The target was O-acetyl-ADP-ribose deacetylase from an Alphaproteobacteria bacterium.

Target sequence: MIELFRGDITTLGVDAIVNAANETLLGGGGVDGAIHRAAGPELLAECRRLGGCPTGEARITAGYRLPARHVIHTVGPIWRDAGTEDVLLAACYRNCFALAREYGLGSIAFPAISTGVYGFPPARAAGIAVAGAQTHGAGFARIVFACFDEATEALYREELASP

Starting minibinder sequence: MLGRLIRLLREGAEELLDSDAASSNPERIRRAIRVLARAERRFADESDESEGIEEASELMRVVLKRYLDDAQIERLMAEAERRLRQ

All structures and binding outcomes described here were computed; none was measured.

## Mutant 1: R38H/V62L

The R38H/V62L mutant's predicted engagement with the target fell far below that of the starting design, the first reference. Binder R38 had formed a salt bridge with target D81 and a hydrogen bond to its backbone, while binder V62 had nestled against target A90, A131, G132 and T135. Histidine, shorter and mostly uncharged, may have lost the salt bridge, and leucine may have been too bulky. The mutant could not be placed reliably, so both explanations remained inferences.

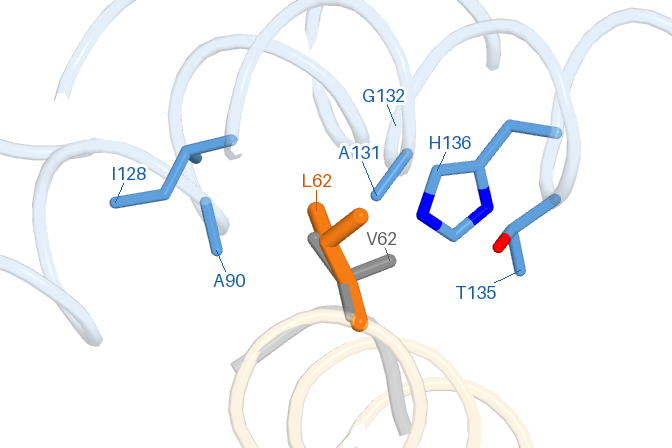
V62L laid onto the reference pose, with the old side chain gray, the new one orange, and target residues including A90, A131, G132 and T135 blue. Here and below, any dashes link polar atoms that lie close in one sampled model; the text counts only contacts that most of the models share.

## Mutant 2: L2P/F43M

Due to L2P/F43M, the modelled interaction was severely undermined. Binder L2 had only grazed target V87, whereas F43, in helix 2, had rested against target T84, V87 and L88. No dependable complex emerged. Flexible methionine may have been a poor substitute for the ring, or proline may have disturbed the start of helix 1.

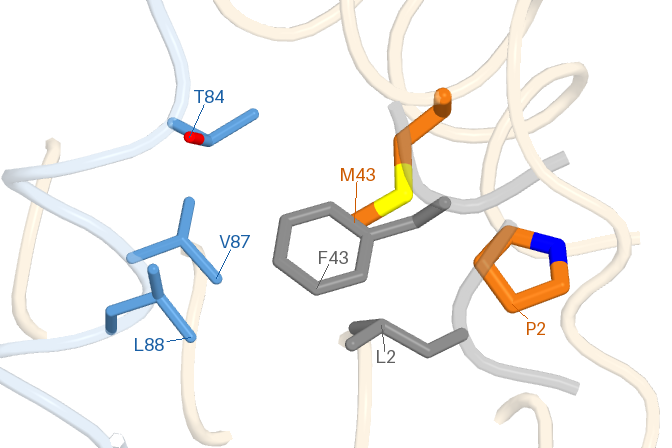
F43M and L2P, shown with target T84, V87 and L88.

## Mutant 3: R34Q/V62I

With R34Q/V62I, the binder was expected to bind less tightly, and its position became uncertain. Binder R34 had made no lasting target contact, which directed suspicion toward position 62. The small target residues around V62 may have left little room for even one extra carbon, although an indirect effect of R34Q was not excluded.

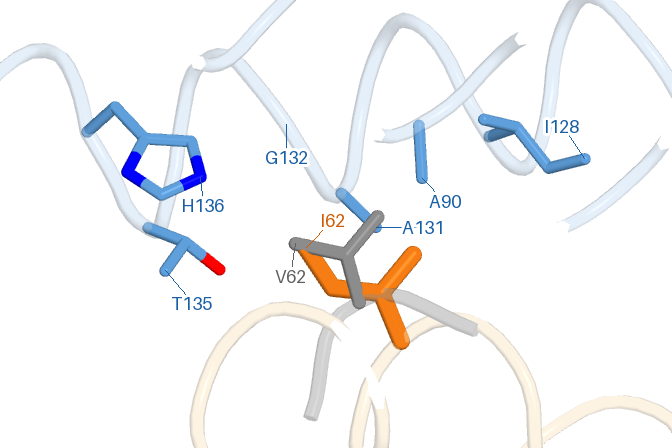
V62I beside target A90, A131, G132 and T135.

## Mutant 4: E55N

The binder bearing E55N was predicted to engage the target about as tightly as the reference did, and the mutation was not kept. In helix 3, both glutamate and asparagine merely brushed target R94. The negative charge apparently contributed little through so marginal a contact.

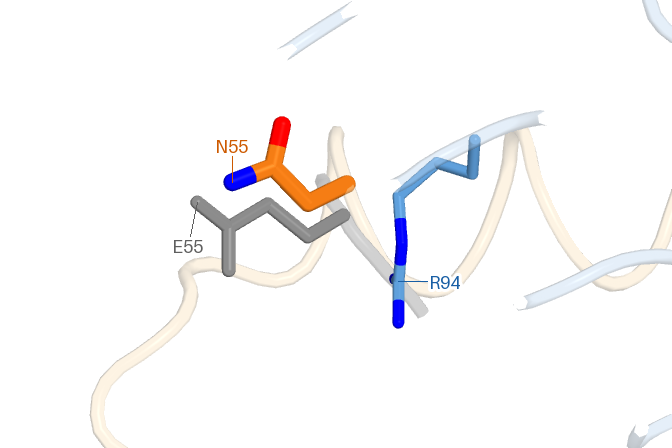
E55N beside target R94.

## Mutant 5: V35F/R42S

The computed effect of V35F/R42S on binding was roughly neutral. In helix 2, F35 leaned on target D86, which valine had only skimmed, and S42 exchanged arginine's packing against target T84 for a hydrogen bond to the A82 backbone. Elsewhere, binder E55 gained a salt bridge with target R94, but binder M60 left target V87 and binder Y67 lost its hydrogen bond to D86. Gains and losses seemed to cancel, and the starting design remained the reference.

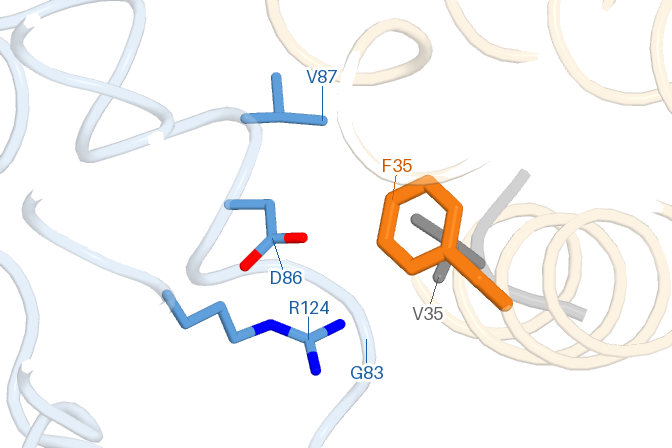
V35F with target G83, D86, V87 and R124.

## Mutant 6: L59E/V62A

The L59E/V62A mutant's predicted engagement faded sharply, leaving no well-defined complex. Binder L59, in helix 3, had covered target A90 and A91, whose methyl groups could offer nothing to compensate a buried charge. Alanine at binder position 62 probably also left the neighbouring patch underfilled. Either loss of hydrophobic packing could have been responsible.

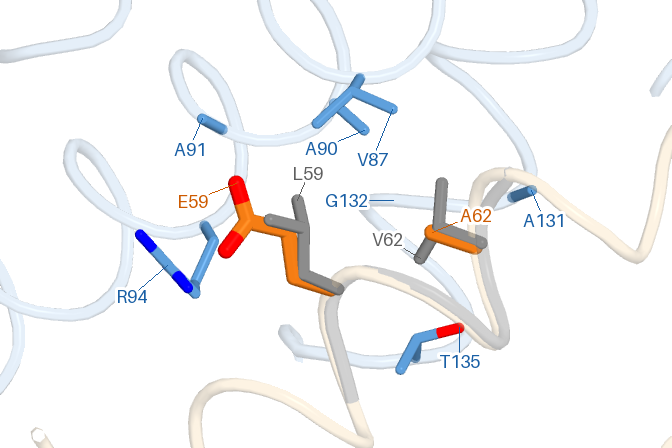
V62A and L59E laid onto the reference pose, near target A90, A91, A131 and T135.

## Mutant 7: R38H/R42V

R38H/R42V greatly undermined the modelled interaction. The two binder arginines had lain along target residues D81 to T84, and their shorter replacements yielded no trustworthy placement. R38H had now appeared in two large losses, suggesting that the pairing with D81 mattered, though a second mutation had accompanied it each time.

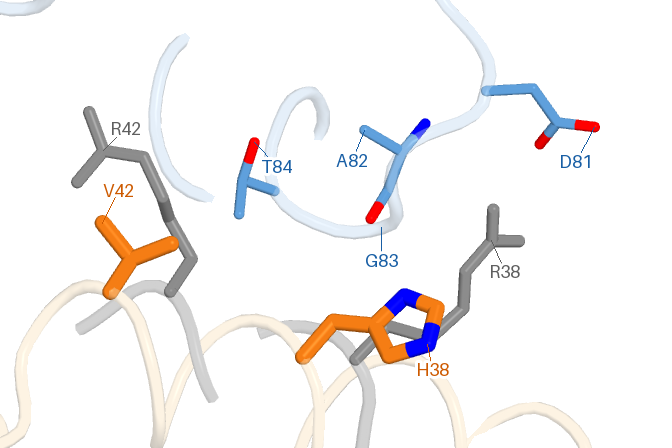
R38H and R42V alongside target D81, A82, G83 and T84.

## Mutant 8: F43M/E58N

With F43M/E58N, the binder was expected to hold the target less tightly, and its new contacts could not be assigned. Binder E58 had made only glancing contact with target T135 and H136. Removing the F43 ring from target T84, V87 and L88 was therefore the likelier cause, consistent with mutant 2 but not isolated by either.

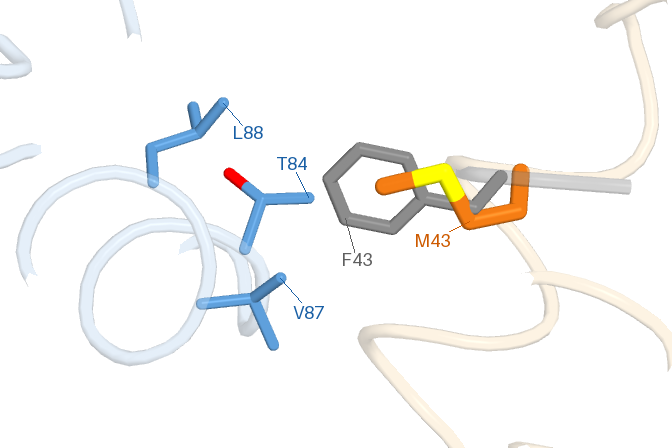
F43M laid onto the reference pose, with target T84, V87 and L88.

## Mutant 9: E51D/R66F

The binder bearing E51D/R66F was predicted to engage less tightly than the reference, with no clear binding geometry. Binder E51, in a loop, had formed a salt bridge with target R94 that the shorter aspartate might not have maintained. Binder R66 had lain against target R124 despite their shared positive charge. Phenylalanine would have removed that repulsion, but any benefit was insufficient in this combination.

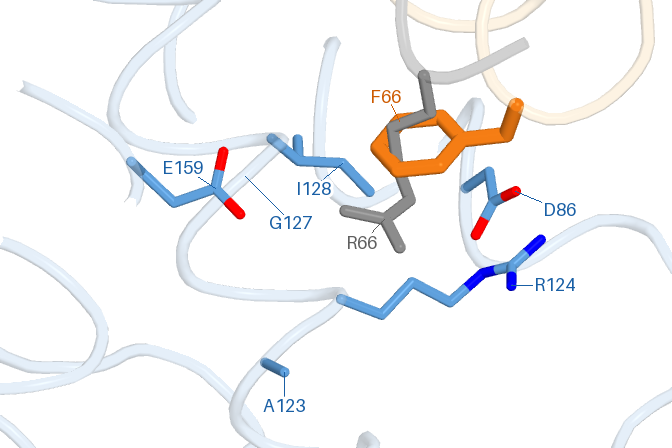
R66F near target R124, G127 and I128.

## Mutant 10: L59I/R66Y

The predicted effect of L59I/R66Y on binding was strongly positive, and this mutant became the reference. Binder I59 preserved the packing against target A90 and A91 and extended it to R94. Binder Y66 stayed against target R124, now without charge repulsion, and also reached G127 and I128.

Nearby, binder V35, R38 and E55 gained packing against target D86, D81 and R94, respectively, while R38 drew away from target A82 and binder V63 from D86. A better fit of helix 3 against the target's helices plausibly explained the gain, but neither mutation could be credited alone.

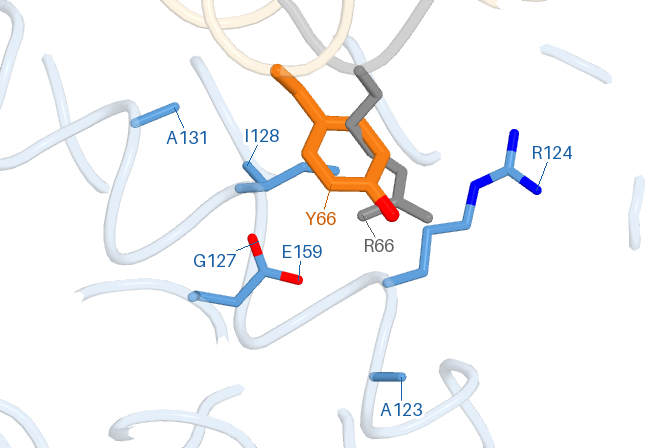
R66Y near target R124, G127 and I128.

## Mutant 11: E55L/K65N

The E55L/K65N mutant's computed engagement dropped far below that of the new reference, and its orientation was unresolved. Binder E55 had rested on target R94, and binder K65 on target A131 and Q134. Leucine gave up the charge complementary to R94, while asparagine probably lacked lysine's reach. Their separate costs were unknown.

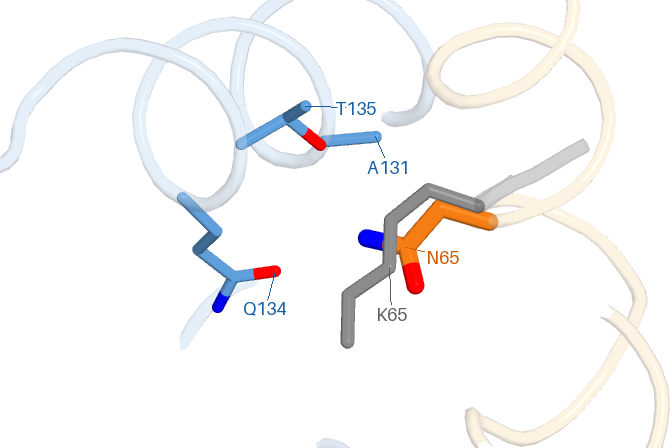
K65N beside target A131, Q134 and T135.

## Mutant 12: A39L

Due to A39L alone, the predicted interaction was badly weakened, and no credible complex was obtained. The backbone of binder A39, in helix 2, had been hydrogen-bonded to the backbone of target G83. Such a bond requires the chains to approach closely, so the larger leucine probably held them apart.

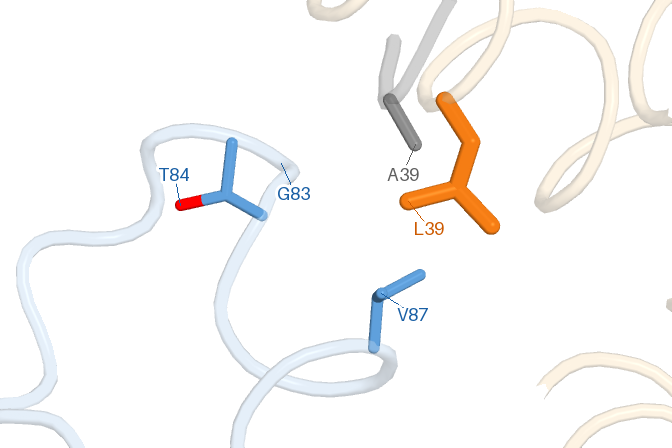
A39L beside target G83, T84 and V87.

## Mutant 13: V62R

With V62R, the binder was expected to bind far less tightly, and it could not be positioned with confidence. A long, charged side chain had replaced the compact valine facing target A90, A131, G132 and T135. This single mutation supported what the leucine, isoleucine and alanine double mutants had only suggested: the site seemed closely matched to valine's size and nonpolar character.

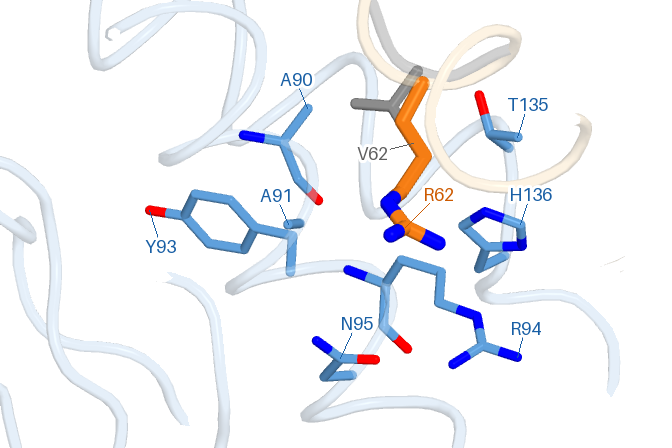
V62R laid onto the reference pose, near target A90, R94, T135 and H136.

## Mutant 14: K65R

The binder bearing K65R was predicted to engage more tightly than the reference, and the mutation was carried forward with L59I/R66Y. Arginine retained lysine's packing against target A131 and Q134 and added a hydrogen bond to target T135. Its longer side chain and broad guanidinium group probably supplied a donor where lysine could not, with no change in charge.

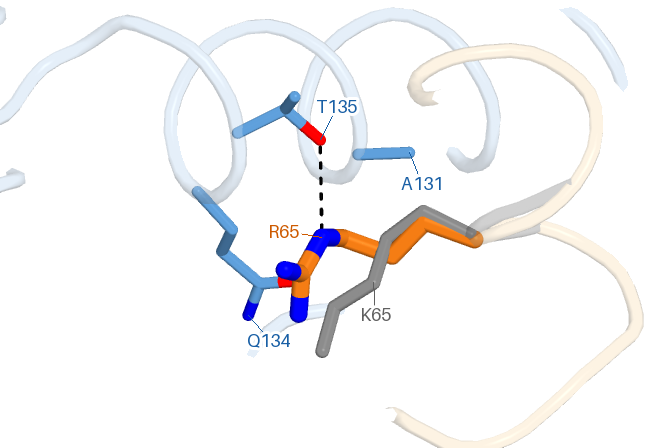
K65R beside target A131, Q134 and T135.

## Mutant 15: R38E

The computed effect of R38E on binding was strongly negative. Binder position 38 lost its salt bridge, hydrogen bond and packing with target D81, retaining only a faint contact with G83. Binder R42 also lost a hydrogen bond to the target A82 backbone, and a backbone bond gained between binder A39 and G83 did not compensate. Reversing the charge had presumably turned attraction to D81 into repulsion.

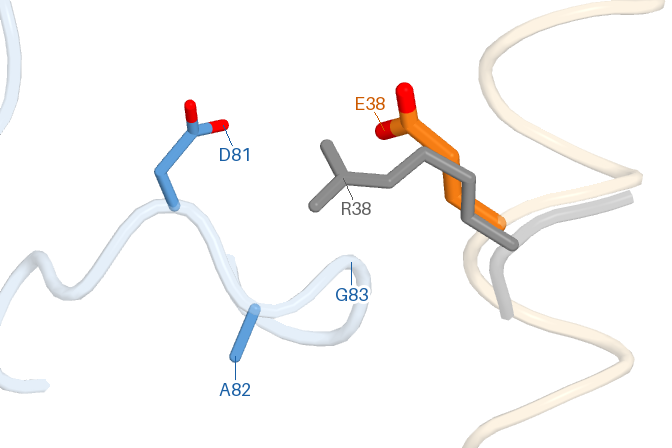
R38E alongside target D81, A82 and G83.

## Mutant 16: V35I/Y67F

The V35I/Y67F mutant's predicted engagement declined steeply, with no settled arrangement on the target. Binder V35 had pressed against target D86, and binder Y67 had hydrogen-bonded to target D86 and R124. Removing the tyrosine hydroxyl may have cost those bonds, or isoleucine may have crowded D86. Mutant 14 remained the reference.

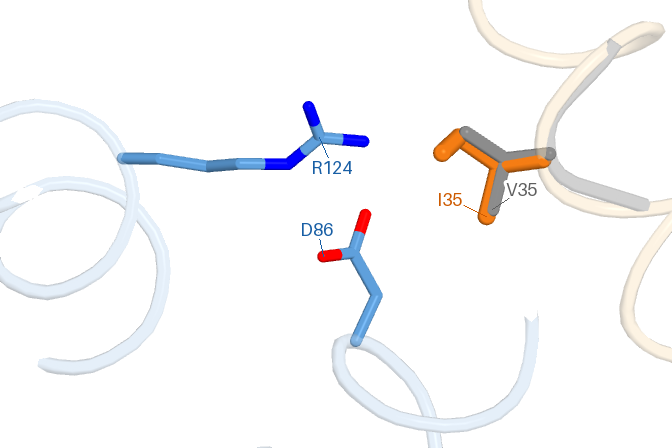
V35I laid onto the reference pose, with target D86 and R124.

## Mutant 17: E51Y/Y66R

Due to E51Y/Y66R, the modelled interaction was reinforced, and both mutations were kept. Binder E51 had no steady partner in the reference, whereas Y51 reached from the loop to hydrogen-bond with target N95. The restored R66 lay against target G127 and I128, although it again brought positive charge close to R124. Binder R65 gained a hydrogen bond to target Q134, while binder V35 lost its packing against target D86 and binder Y67 its bonds to D86 and R124.

The new hydrogen bonds may have outweighed these costs, but the contacts did not fully explain the gain. Tyrosine at position 66 was evidently dispensable here, which cautioned against attributing mutant 10 simply to relief of repulsion.

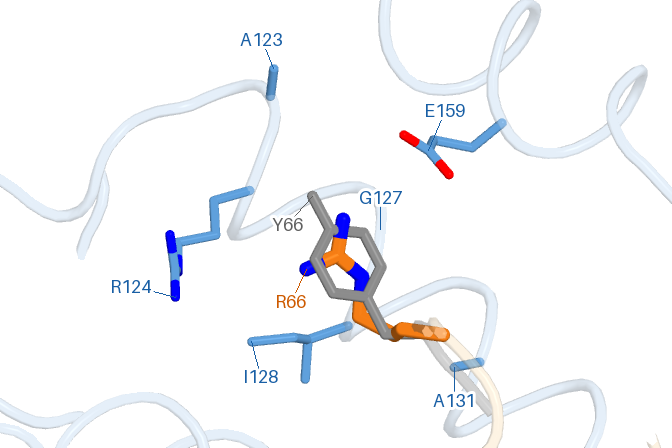
Y66R near target R124, G127 and I128.

## The final design

Mutant 17 was the best design overall and was predicted to bind far better than the starting design, from which it differed by E51Y/L59I/K65R.

Final sequence: MLGRLIRLLREGAEELLDSDAASSNPERIRRAIRVLARAERRFADESDESYGIEEASEIMRVVLRRYLDDAQIERLMAEAERRLRQ

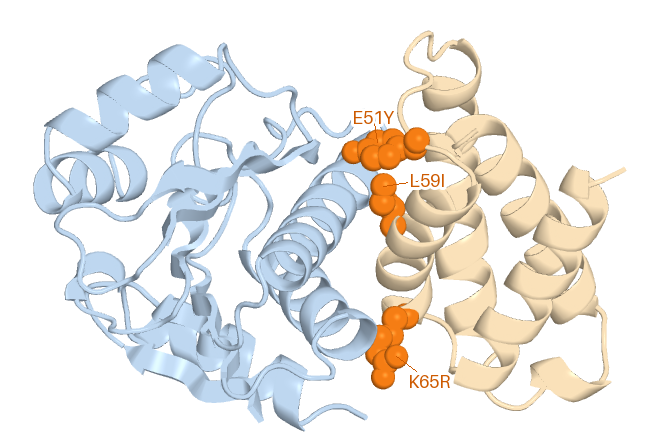
The final complex, with the target pale blue, the binder pale orange, and the side chains changed by E51Y/L59I/K65R as orange spheres.

The predictions favored a binder that gripped this target with two helices. On helix 2, they favored arginine at 38 to pair with target D81, a small residue at 39 beside target G83, and probably phenylalanine at 43 over target T84 and V87. On helix 3, they favored nonpolar packing, with isoleucine at 59 over target A90 and A91 and valine at 62 against target A90, A131, G132 and T135. Around this core, they favored long hydrogen-bonding side chains: arginine at 65 for target Q134 or T135 and, less certainly, tyrosine at 51 for target N95. Binder position 66 accommodated either arginine or tyrosine.

The clearest changes to avoid, according to the predictions, were a negative charge at binder position 38, added bulk at 39 and a large charged residue at 62. Double mutants also argued, less directly, against other replacements of V62, a negative charge at 59, and loss of the F43 ring or the Y67 hydroxyl.